# Substitutions in an antibody Fv modelled against Rpo11

The target was DNA-directed RNA polymerase subunit Rpo11 from Methanomicrobiales: MKLKLLELTDDKARILFEGEGNTYIDALATELIRDPQVDVAQRKQAFRFTDPELVVTTVGGRPPLLAITDAAKRLSGYAGEILSQMEALETA

The starting antibody Fv was: VH: QITLKESGPTLVKPTQTLTLTCTVSGFSVASNAVNWIRQPPGKALEWLGVIFPKDIAAYNAAFMSRLTITKDNSKNQVVLTMNNMDPVDTATYYCARAPEGRGEKLFGYWGQGTLVTVSS VL: DIQMTQSPSSLSASVGDRVTITCKASQDISNYLAWYQQKPGKAPKLLIYDASTLHTGVPDRFSGSGYGTDFTFTISSLQPEDIATYFCQQHNDIQLTFGQGTKLEIK

Predicted starting complex, target first:
């Protein structure tokens, strides 16, 4: 999976996810909406078999790349919680 | 003293791959973004892309299917690779950097440019 | 993409004249507009950014104004060394775009 930056302004980012990006974009968009300074977070895809794009807009001076980074960090933390609990179950 | 200099072949045949190297001095590509811009003869400037300090690149959407920008921090060099060259790609190619503290969207320092001709 | 349209495409003026060039963006770019000077065979030189801020070392006869979509570049008193092509550039979106240029000649 490879990311390409298509748009970046003070309050908007649009990022192309090349290669198996749909699941990751949907997870990021869901987590981004929890940020009160995120206005829009959605997957955009011109055709079914083209690579999808993540579109994020922000308000109140929140940098859109920082919002995406913070959301990605939270998702990484959730995955770490799952891993920790599964490891505990395996050693029981 | 900040300088940028483009180098590479000045003549390329249609369908071939162009490789240009920007060698910089007076600053580090590890901490400064470097842009590539071209200018076809008698025409407007076209932004091609930028490579950020963290080795992430952004590209002009019109070129991103055939354009790659990479860098070597130890050599202080940025490399432009453009596949499938066509005569319409004939242009002067520049590398450029923003003024101090101005990010990646302005061009305060420019190389001298190198003319690349695409011709059979 | 944000299209940048300059006018006029060329103009001719006398030394000492006030010269005005306009640039129009296809969508709101706030004040994120830069102006460049390019002499034949040379790389462009940054003159103005953020619509009205002079870059270091640029003479104060150069000025800019505007916000949103309509921008103006002015040379208050044209000098012989100001013969060049002038370009606007939006620096709002990373998909950076330039105006087609205005060729300035001395009568």
């Amino acid at each position: 999976m490879k990311l390409k930056l298509l748009e970046l302004t003070d309050d908007k980012a649009r990022i192309l996810f090349e290669g198996e990006g749909n699941t990751y974009i949907d997870a990021l968009a869901t987590e981004l909406i929890r940020d009160p300074q995120v206005d829009v977070a959605q997957r955009k895809q011109a055709f079914r078999f083209t690579d999808p794009e993540l579109v994020v807009t922000t308000v109140g001076g929140r940098p859109p790349l920082l919002a995406i980074t913070d959301a990605a960090k939270r998702l990484s933390g959730y995955a770490g919680e799952i891993l920790s609990q599964m490891e505990a179950l395996e050693t029981a | 003293q900040i300088t940028l200099k483009e180098s590479g072949p000045t003549l390329v045949k249609p369908t071939q791959t162009l490789t240009l190297t920007c060698t910089v001095s007076g600053f580090s590509v590890a901490s400064n973004a470097v842009n590539w811009i071209r200018q076809p003869p008698g025409k407007a400037l076209e932004w091609l892309g930028v490579i950020f300090p963290k080795d992430i690149a952004a590209y002009n959407a019109a070129f991103m299917s055939r354009l790659t920008i990479t860098k070597d921090n130890s050599k202080n060099q940025v490399v432009l690779t453009m596949n499938n060259m066509d005569p319409v790609d004939t242009a002067t190619y520049y590398c450029a950097r923003a003024p101090e503290g101005r990010g990646e969207k302005l061009f305060g320092y420019w190389g001298q440019g190198t003319l690349v001709t695409v011709s059979s | 993409d944000i299209q940048m349209t300059q006018s006029p495409s060329s103009l001719s003026a006398s030394v000492g004249d006030r010269v005005t060039i306009t640039c129009k963006a296809s969508q709101d770019i706030s004040n994120y507009l830069a102006w460049y000077q390019q002499k034949p065979g040379k790389a462009p030189k940054l003159l103005i950014y953020d619509a009205s801020t002079l870059h270091t070392g640029v003479p104060d006869r150069f000025s800019g104004s505007g916000y949103g979509t309509d921008f103006t570049f002015t040379i208050s008193s044209l000098q012989p060394e100001d013969i060049a092509t002038y370009f606007c550039q939006q620096h709002n979106d990373i998909q950076l775009t330039f105006g087609q240029g205005t060729k300035l000649e001395i009568k």

The site comprised a target strand, L3 to L8, and the loop that follows it, T9 to D11. In the starting design, CDR-H2 lay against target L5, and heavy framework residue M64 touched target L6 and L16. CDR-L3 ran along the strand, CDR-H3 reached the backbone of target L8, and CDR-L1 met target D10.

All structures, and all gains, losses and ties, were computed rather than measured. Each variant was made from and compared with the best design at that point, called the parent. Numbering is sequential along each chain and follows no antibody scheme.

## Heavy A58D

Heavy A58, in CDR-H2, rested against target L5. With aspartate there, the variant was a far poorer predicted binder. It had no reliable modelled pose, so its contacts were unknown. The likely cost was pressing a larger, charged group against a leucine, where it would lose water without gaining a partner.

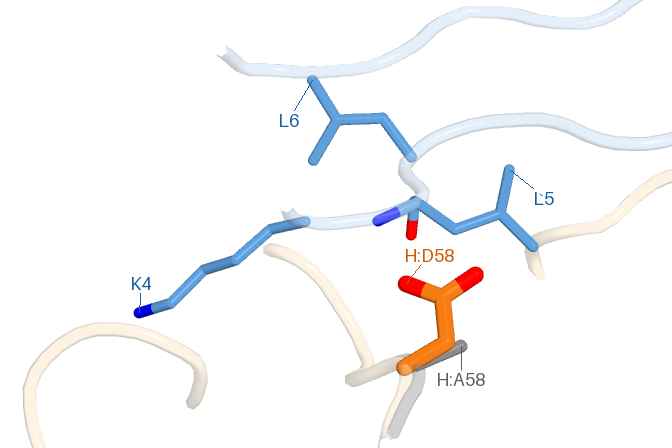
Heavy A58D overlaid on the parent's pose, with the old side chain in gray, the new one in orange, and target K4, L5 and L6 in blue. In every panel, a dashed line is a polar contact in that particular model; only those that persist from model to model count as bonds in the text.

## Light N92Y

Light N92, in CDR-L3, only grazed target L8 and T9. Tyrosine made the Fv more likely to bind, by the model, and this variant became the parent. Light Y92 packed against target T9, suggesting that the broad ring covered surface the short amide could hardly reach.

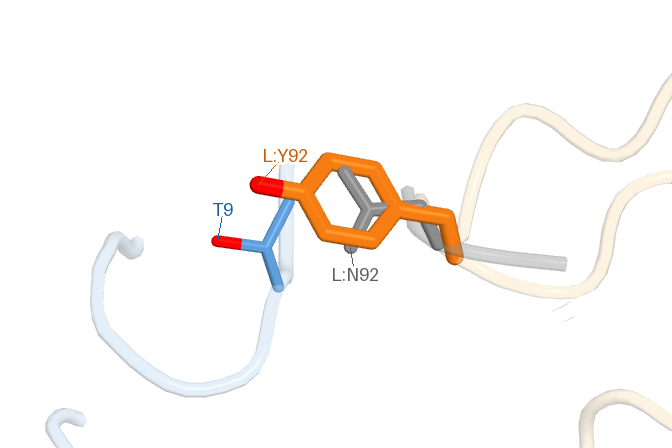
Light N92Y beside target T9.

## Light Q95I

Light Q95, in CDR-L3, formed a hydrogen bond to the backbone of target L6. The isoleucine variant was a much poorer predicted binder and could not be placed with confidence. An isoleucine side chain cannot form hydrogen bonds and branches close to the main chain, so either lost polarity or an awkward shape could have been responsible.

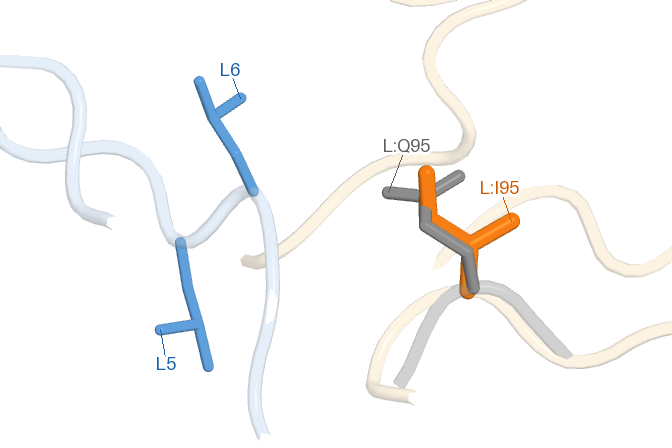
Light Q95I overlaid on the parent's pose, with target L5 and L6.

## Light Y92F

This substitution removed the hydroxyl from light Y92, which lay against target T9. By the model, the variant was about as likely to bind as the parent, and tyrosine was retained. Phenylalanine kept the same contact, implying that the ring supplied the benefit at this position.

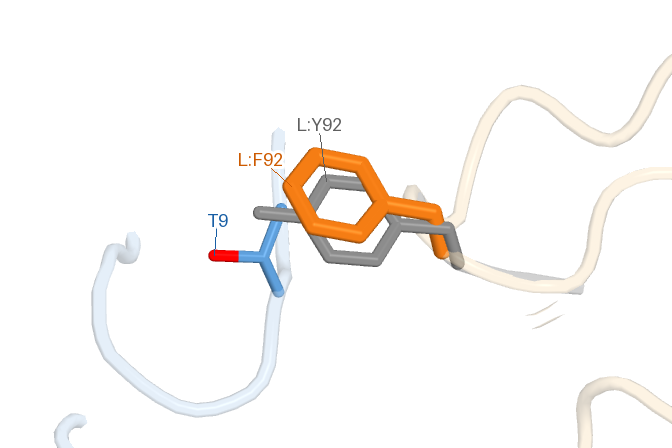
Light Y92F beside target T9.

## Heavy Y59Q

Heavy Y59, in CDR-H2, made only glancing contact with target K4 and L5. Glutamine gave a comparable predicted binder and was not carried forward. It brushed the same residues, while a backbone hydrogen bond appeared between heavy A57 and target L5 without a clear net benefit. The side chain at heavy 59 seemed to contribute little.

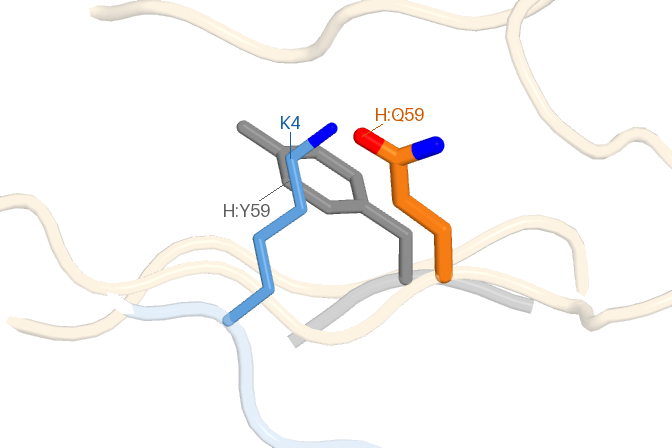
Heavy Y59Q beside target K4.

## Heavy A58K

Lysine replaced heavy A58, whose methyl group sat against target L5. The model rated this variant far less likely to bind and gave it no dependable pose. Both charges had now fared badly here, which pointed to crowding or the burial of a charge, whatever its sign.

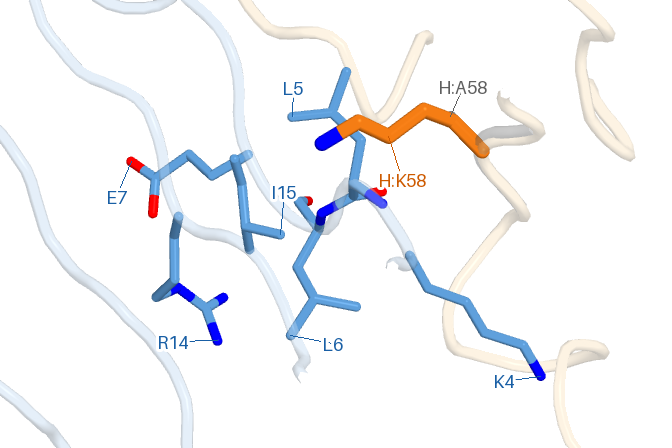
Heavy A58K overlaid on the parent's pose, with target K4, L5, L6, E7, R14 and I15.

## Light D93G

Light D93, in CDR-L3, hydrogen-bonded to the backbone of target L8 and touched T9, but also lay near the like charge of target E7. Changing it to glycine produced a far poorer predicted binder, with no trustworthy pose. Removing the side chain would relieve any repulsion, but probably also sacrificed the hydrogen bond and loosened the loop.

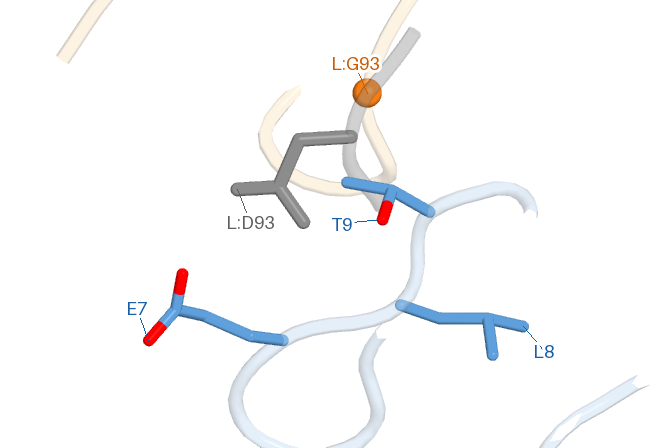
Light D93G with target E7, L8 and T9.

## Light D93Y

Tyrosine took the place of the same aspartate, which contacted target L8 and T9. This variant was much less likely to bind, by the model, and its position on the target was uncertain. The tyrosine hydroxyl sits at the far end of a bulky ring and probably could not reproduce aspartate's short reach to the backbone.

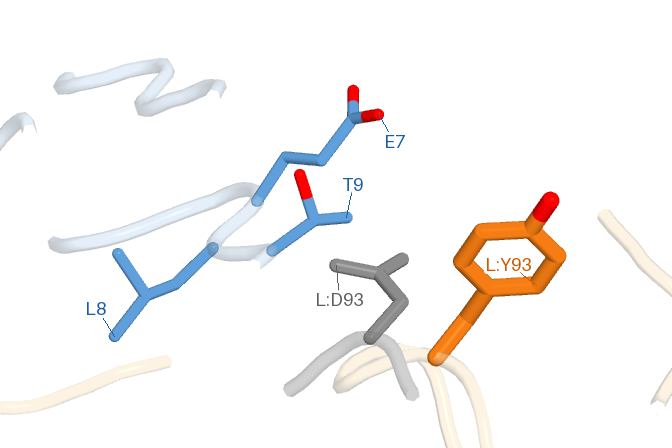
Light D93Y with target E7, L8 and T9.

## Heavy K105S

Heavy K105, in CDR-H3, made a hydrogen bond to the backbone of target L8. Serine left the Fv a much poorer predicted binder, and no reliable complex emerged. Although serine can donate a hydrogen bond, it was presumably too short to span the distance that lysine covered.

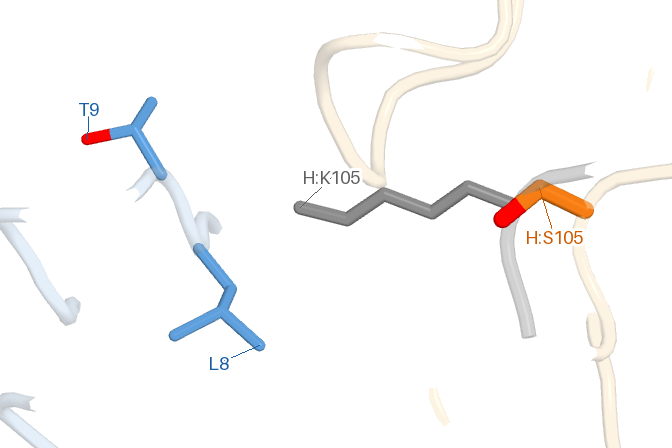
Heavy K105S with target L8 and T9.

## Heavy K105D

This substitution reversed the charge of heavy K105, the link from CDR-H3 to the target L8 backbone. Binding became far less likely, by the model, and the pose was unresolved. Aspartate is short and normally cannot donate a side-chain hydrogen bond, which probably broke that link. Its charge may also have suited this acidic stretch of the target poorly.

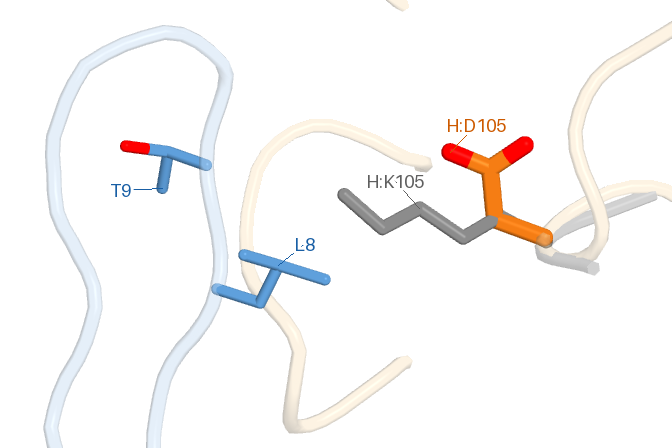
Heavy K105D overlaid on the parent's pose, with target L8 and T9.

## Light I94P

Light I94, in CDR-L3, packed against target E7 and L8 and shared a backbone-to-backbone hydrogen bond with L8. The proline variant was a far poorer predicted binder that could not be positioned reliably. Proline lacks a backbone NH and restricts the main chain, so it probably disrupted pairing with the strand as well as side-chain packing.

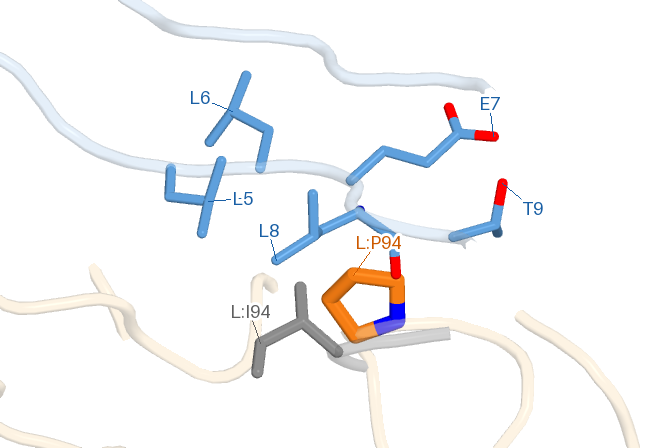
Light I94P overlaid on the parent's pose, with target L5 to T9.

## Light Y32R

Light Y32, in CDR-L1, lay against target D10 and hydrogen-bonded to it. Arginine yielded a better predicted binder, which became the parent and still carried light N92Y.

Light R32 formed a salt bridge with target D10, and this pairing of opposite charges was the likeliest source of the gain. Elsewhere, heavy A57 gained a backbone hydrogen bond with target L5, and heavy K105 came to rest against target L8. Light Q95 lost its bond to target L6, suggesting that the earlier result for light Q95I involved more than that bond alone.

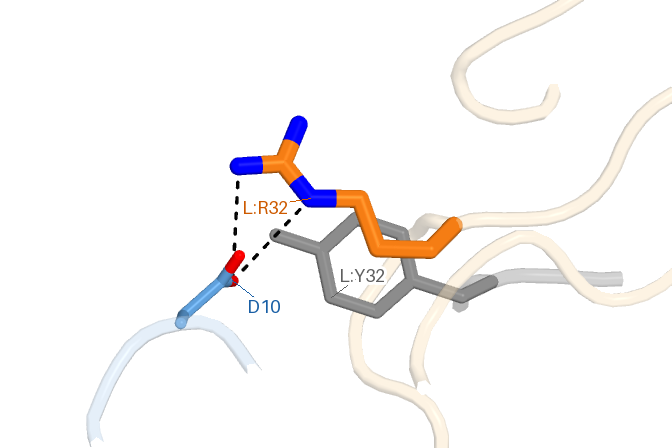
Light Y32R beside target D10.

## Heavy A58M

Methionine put a longer, nonpolar side chain where heavy A58 met target L5. The variant was much less likely to bind, by the model, and had no credible pose. Because an uncharged residue fared badly, as aspartate and lysine had, lack of room was the simplest explanation for all three.

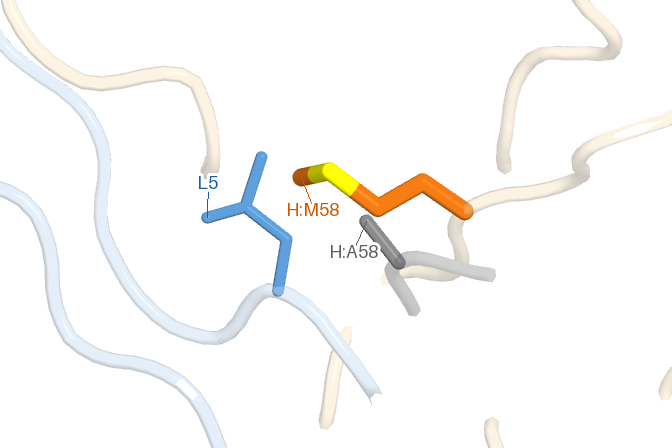
Heavy A58M beside target L5.

## Heavy A57T

Heavy A57, in CDR-H2, paired through its backbone with target L5. With threonine, the Fv was a better predicted binder and was adopted as the parent.

Heavy T57 formed backbone hydrogen bonds with both target L3 and L5, while contacts of heavy M64 with target L6 and of light I94 with target L5 were lost. Since the added bond involved the main chain, the side chain probably acted indirectly. Threonine is β-branched and favors the extended conformation needed for strand pairing.

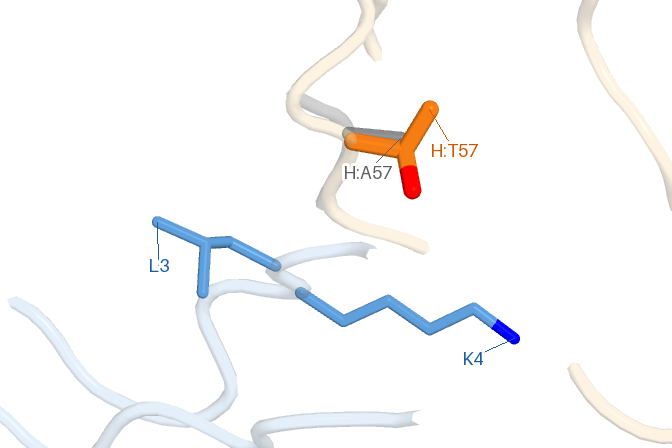
Heavy A57T with target L3 and K4.

## Light D93N

Light D93 still contacted target L8 and T9, close to the negative charge of target E7. Its neutral counterpart, asparagine, gave a roughly equivalent predicted binder, and aspartate stayed. Light N93 preserved the hydrogen bond and the packing without the like-charge pairing. Shape and hydrogen bonding therefore appeared to matter more than charge.

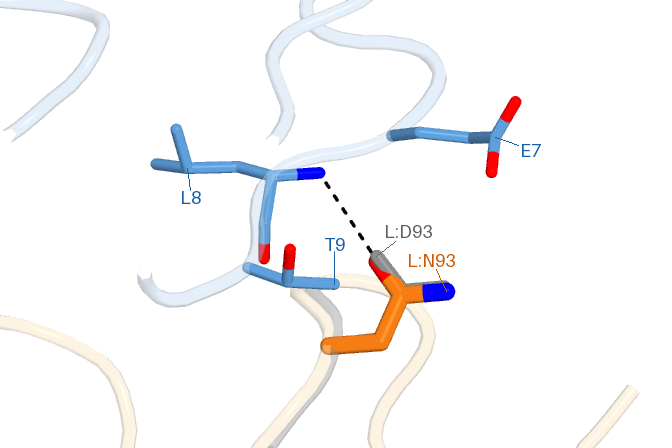
Light D93N with target E7, L8 and T9.

## Light D93P

Proline was substituted for light D93, which bonded to the target L8 backbone and leaned on T9. By the model, the result was far less likely to bind. Light P93 scarcely reached either residue, and light I94 lost its packing against target L8. New contacts, light Y92 with target D10 and light I94 with target L5, apparently could not make up for the missing hydrogen bond and altered packing.

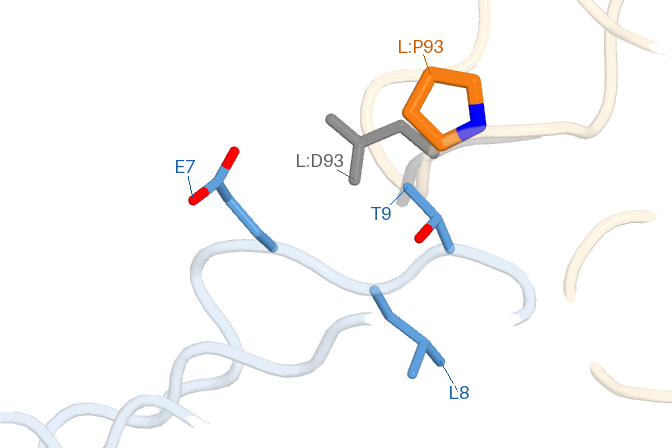
Light D93P with target E7, L8 and T9.

## Heavy Y59Q in the later parent

In this parent, heavy Y59 packed against target K4. The glutamine variant was about equally likely to bind, by the model, so tyrosine remained. Heavy Q59 only skimmed target K4, suggesting that even the ring's closer contact was dispensable.

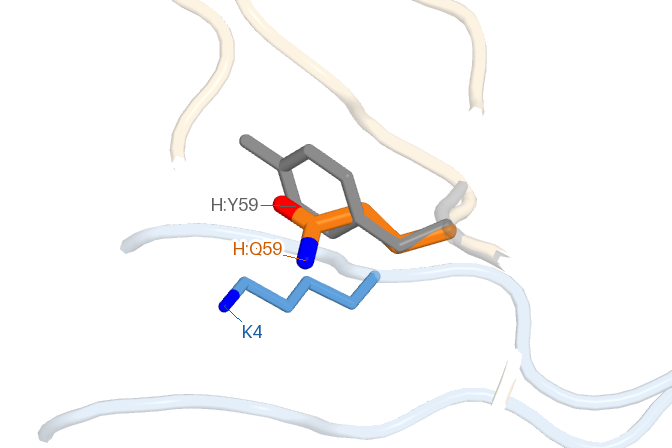
Heavy Y59Q beside target K4.

## Light D93L

Leucine, which branches like aspartate but is nonpolar, replaced light D93 at its contact with target L8 and T9. This was a much poorer predicted binder. Light L93 made only marginal contact with those residues, and light I94 lost packing against target L8 while gaining it against L5. Together with the tolerance for asparagine, this argued that the position needed a compact side chain able to form hydrogen bonds.

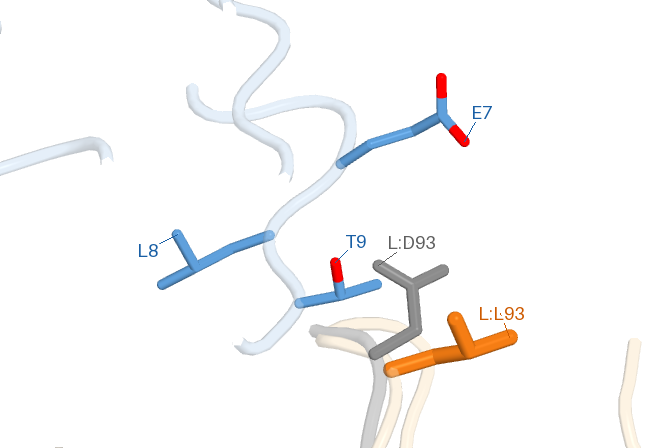
Light D93L with target E7, L8 and T9.

## Heavy A57T + light Y32R + light N92Y

The best design of the series combined these three substitutions: VH: QITLKESGPTLVKPTQTLTLTCTVSGFSVASNAVNWIRQPPGKALEWLGVIFPKDITAYNAAFMSRLTITKDNSKNQVVLTMNNMDPVDTATYYCARAPEGRGEKLFGYWGQGTLVTVSS VL: DIQMTQSPSSLSASVGDRVTITCKASQDISNRLAWYQQKPGKAPKLLIYDASTLHTGVPDRFSGSGYGTDFTFTISSLQPEDIATYFCQQHYDIQLTFGQGTKLEIK

It was a far better predicted binder than the starting Fv, and its interface was modelled with confidence.

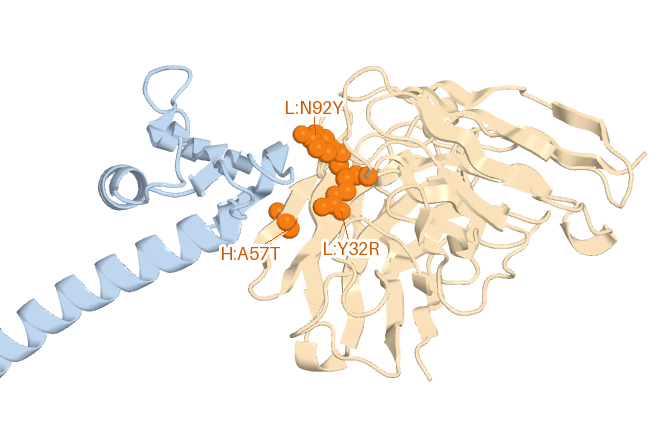
The whole final complex, with the target in pale blue, the Fv in pale orange, and heavy T57, light R32 and light Y92 as orange spheres.

## What the predictions favored against Rpo11

The predictions favored a binder that gripped the backbone of the target strand. Heavy T57 paired with target L3 and L5, and light I94 paired with target L8, both being β-branched residues suited to an extended chain. The target L8 backbone also engaged a long donor, lysine at heavy 105, and a compact polar residue, aspartate or asparagine, at light 93.

Around this core, the model preferred a small alanine at heavy 58 against target L5, an aromatic ring at light 92 against target T9, and a positively charged arginine at light 32 opposite target D10. Heavy F52 and I56 added nonpolar contacts with target L5 and L3, respectively, but were not varied. Heavy 59 accepted either tyrosine or glutamine.

The predictions disfavored larger or charged residues at heavy 58, short ones at heavy 105, proline at light 94 and isoleucine at light 95. At light 93 they disfavored glycine, proline, leucine and tyrosine: removing the like charge near target E7 brought no clear gain, and was tolerated only when the replacement kept the hydrogen bond to the target backbone.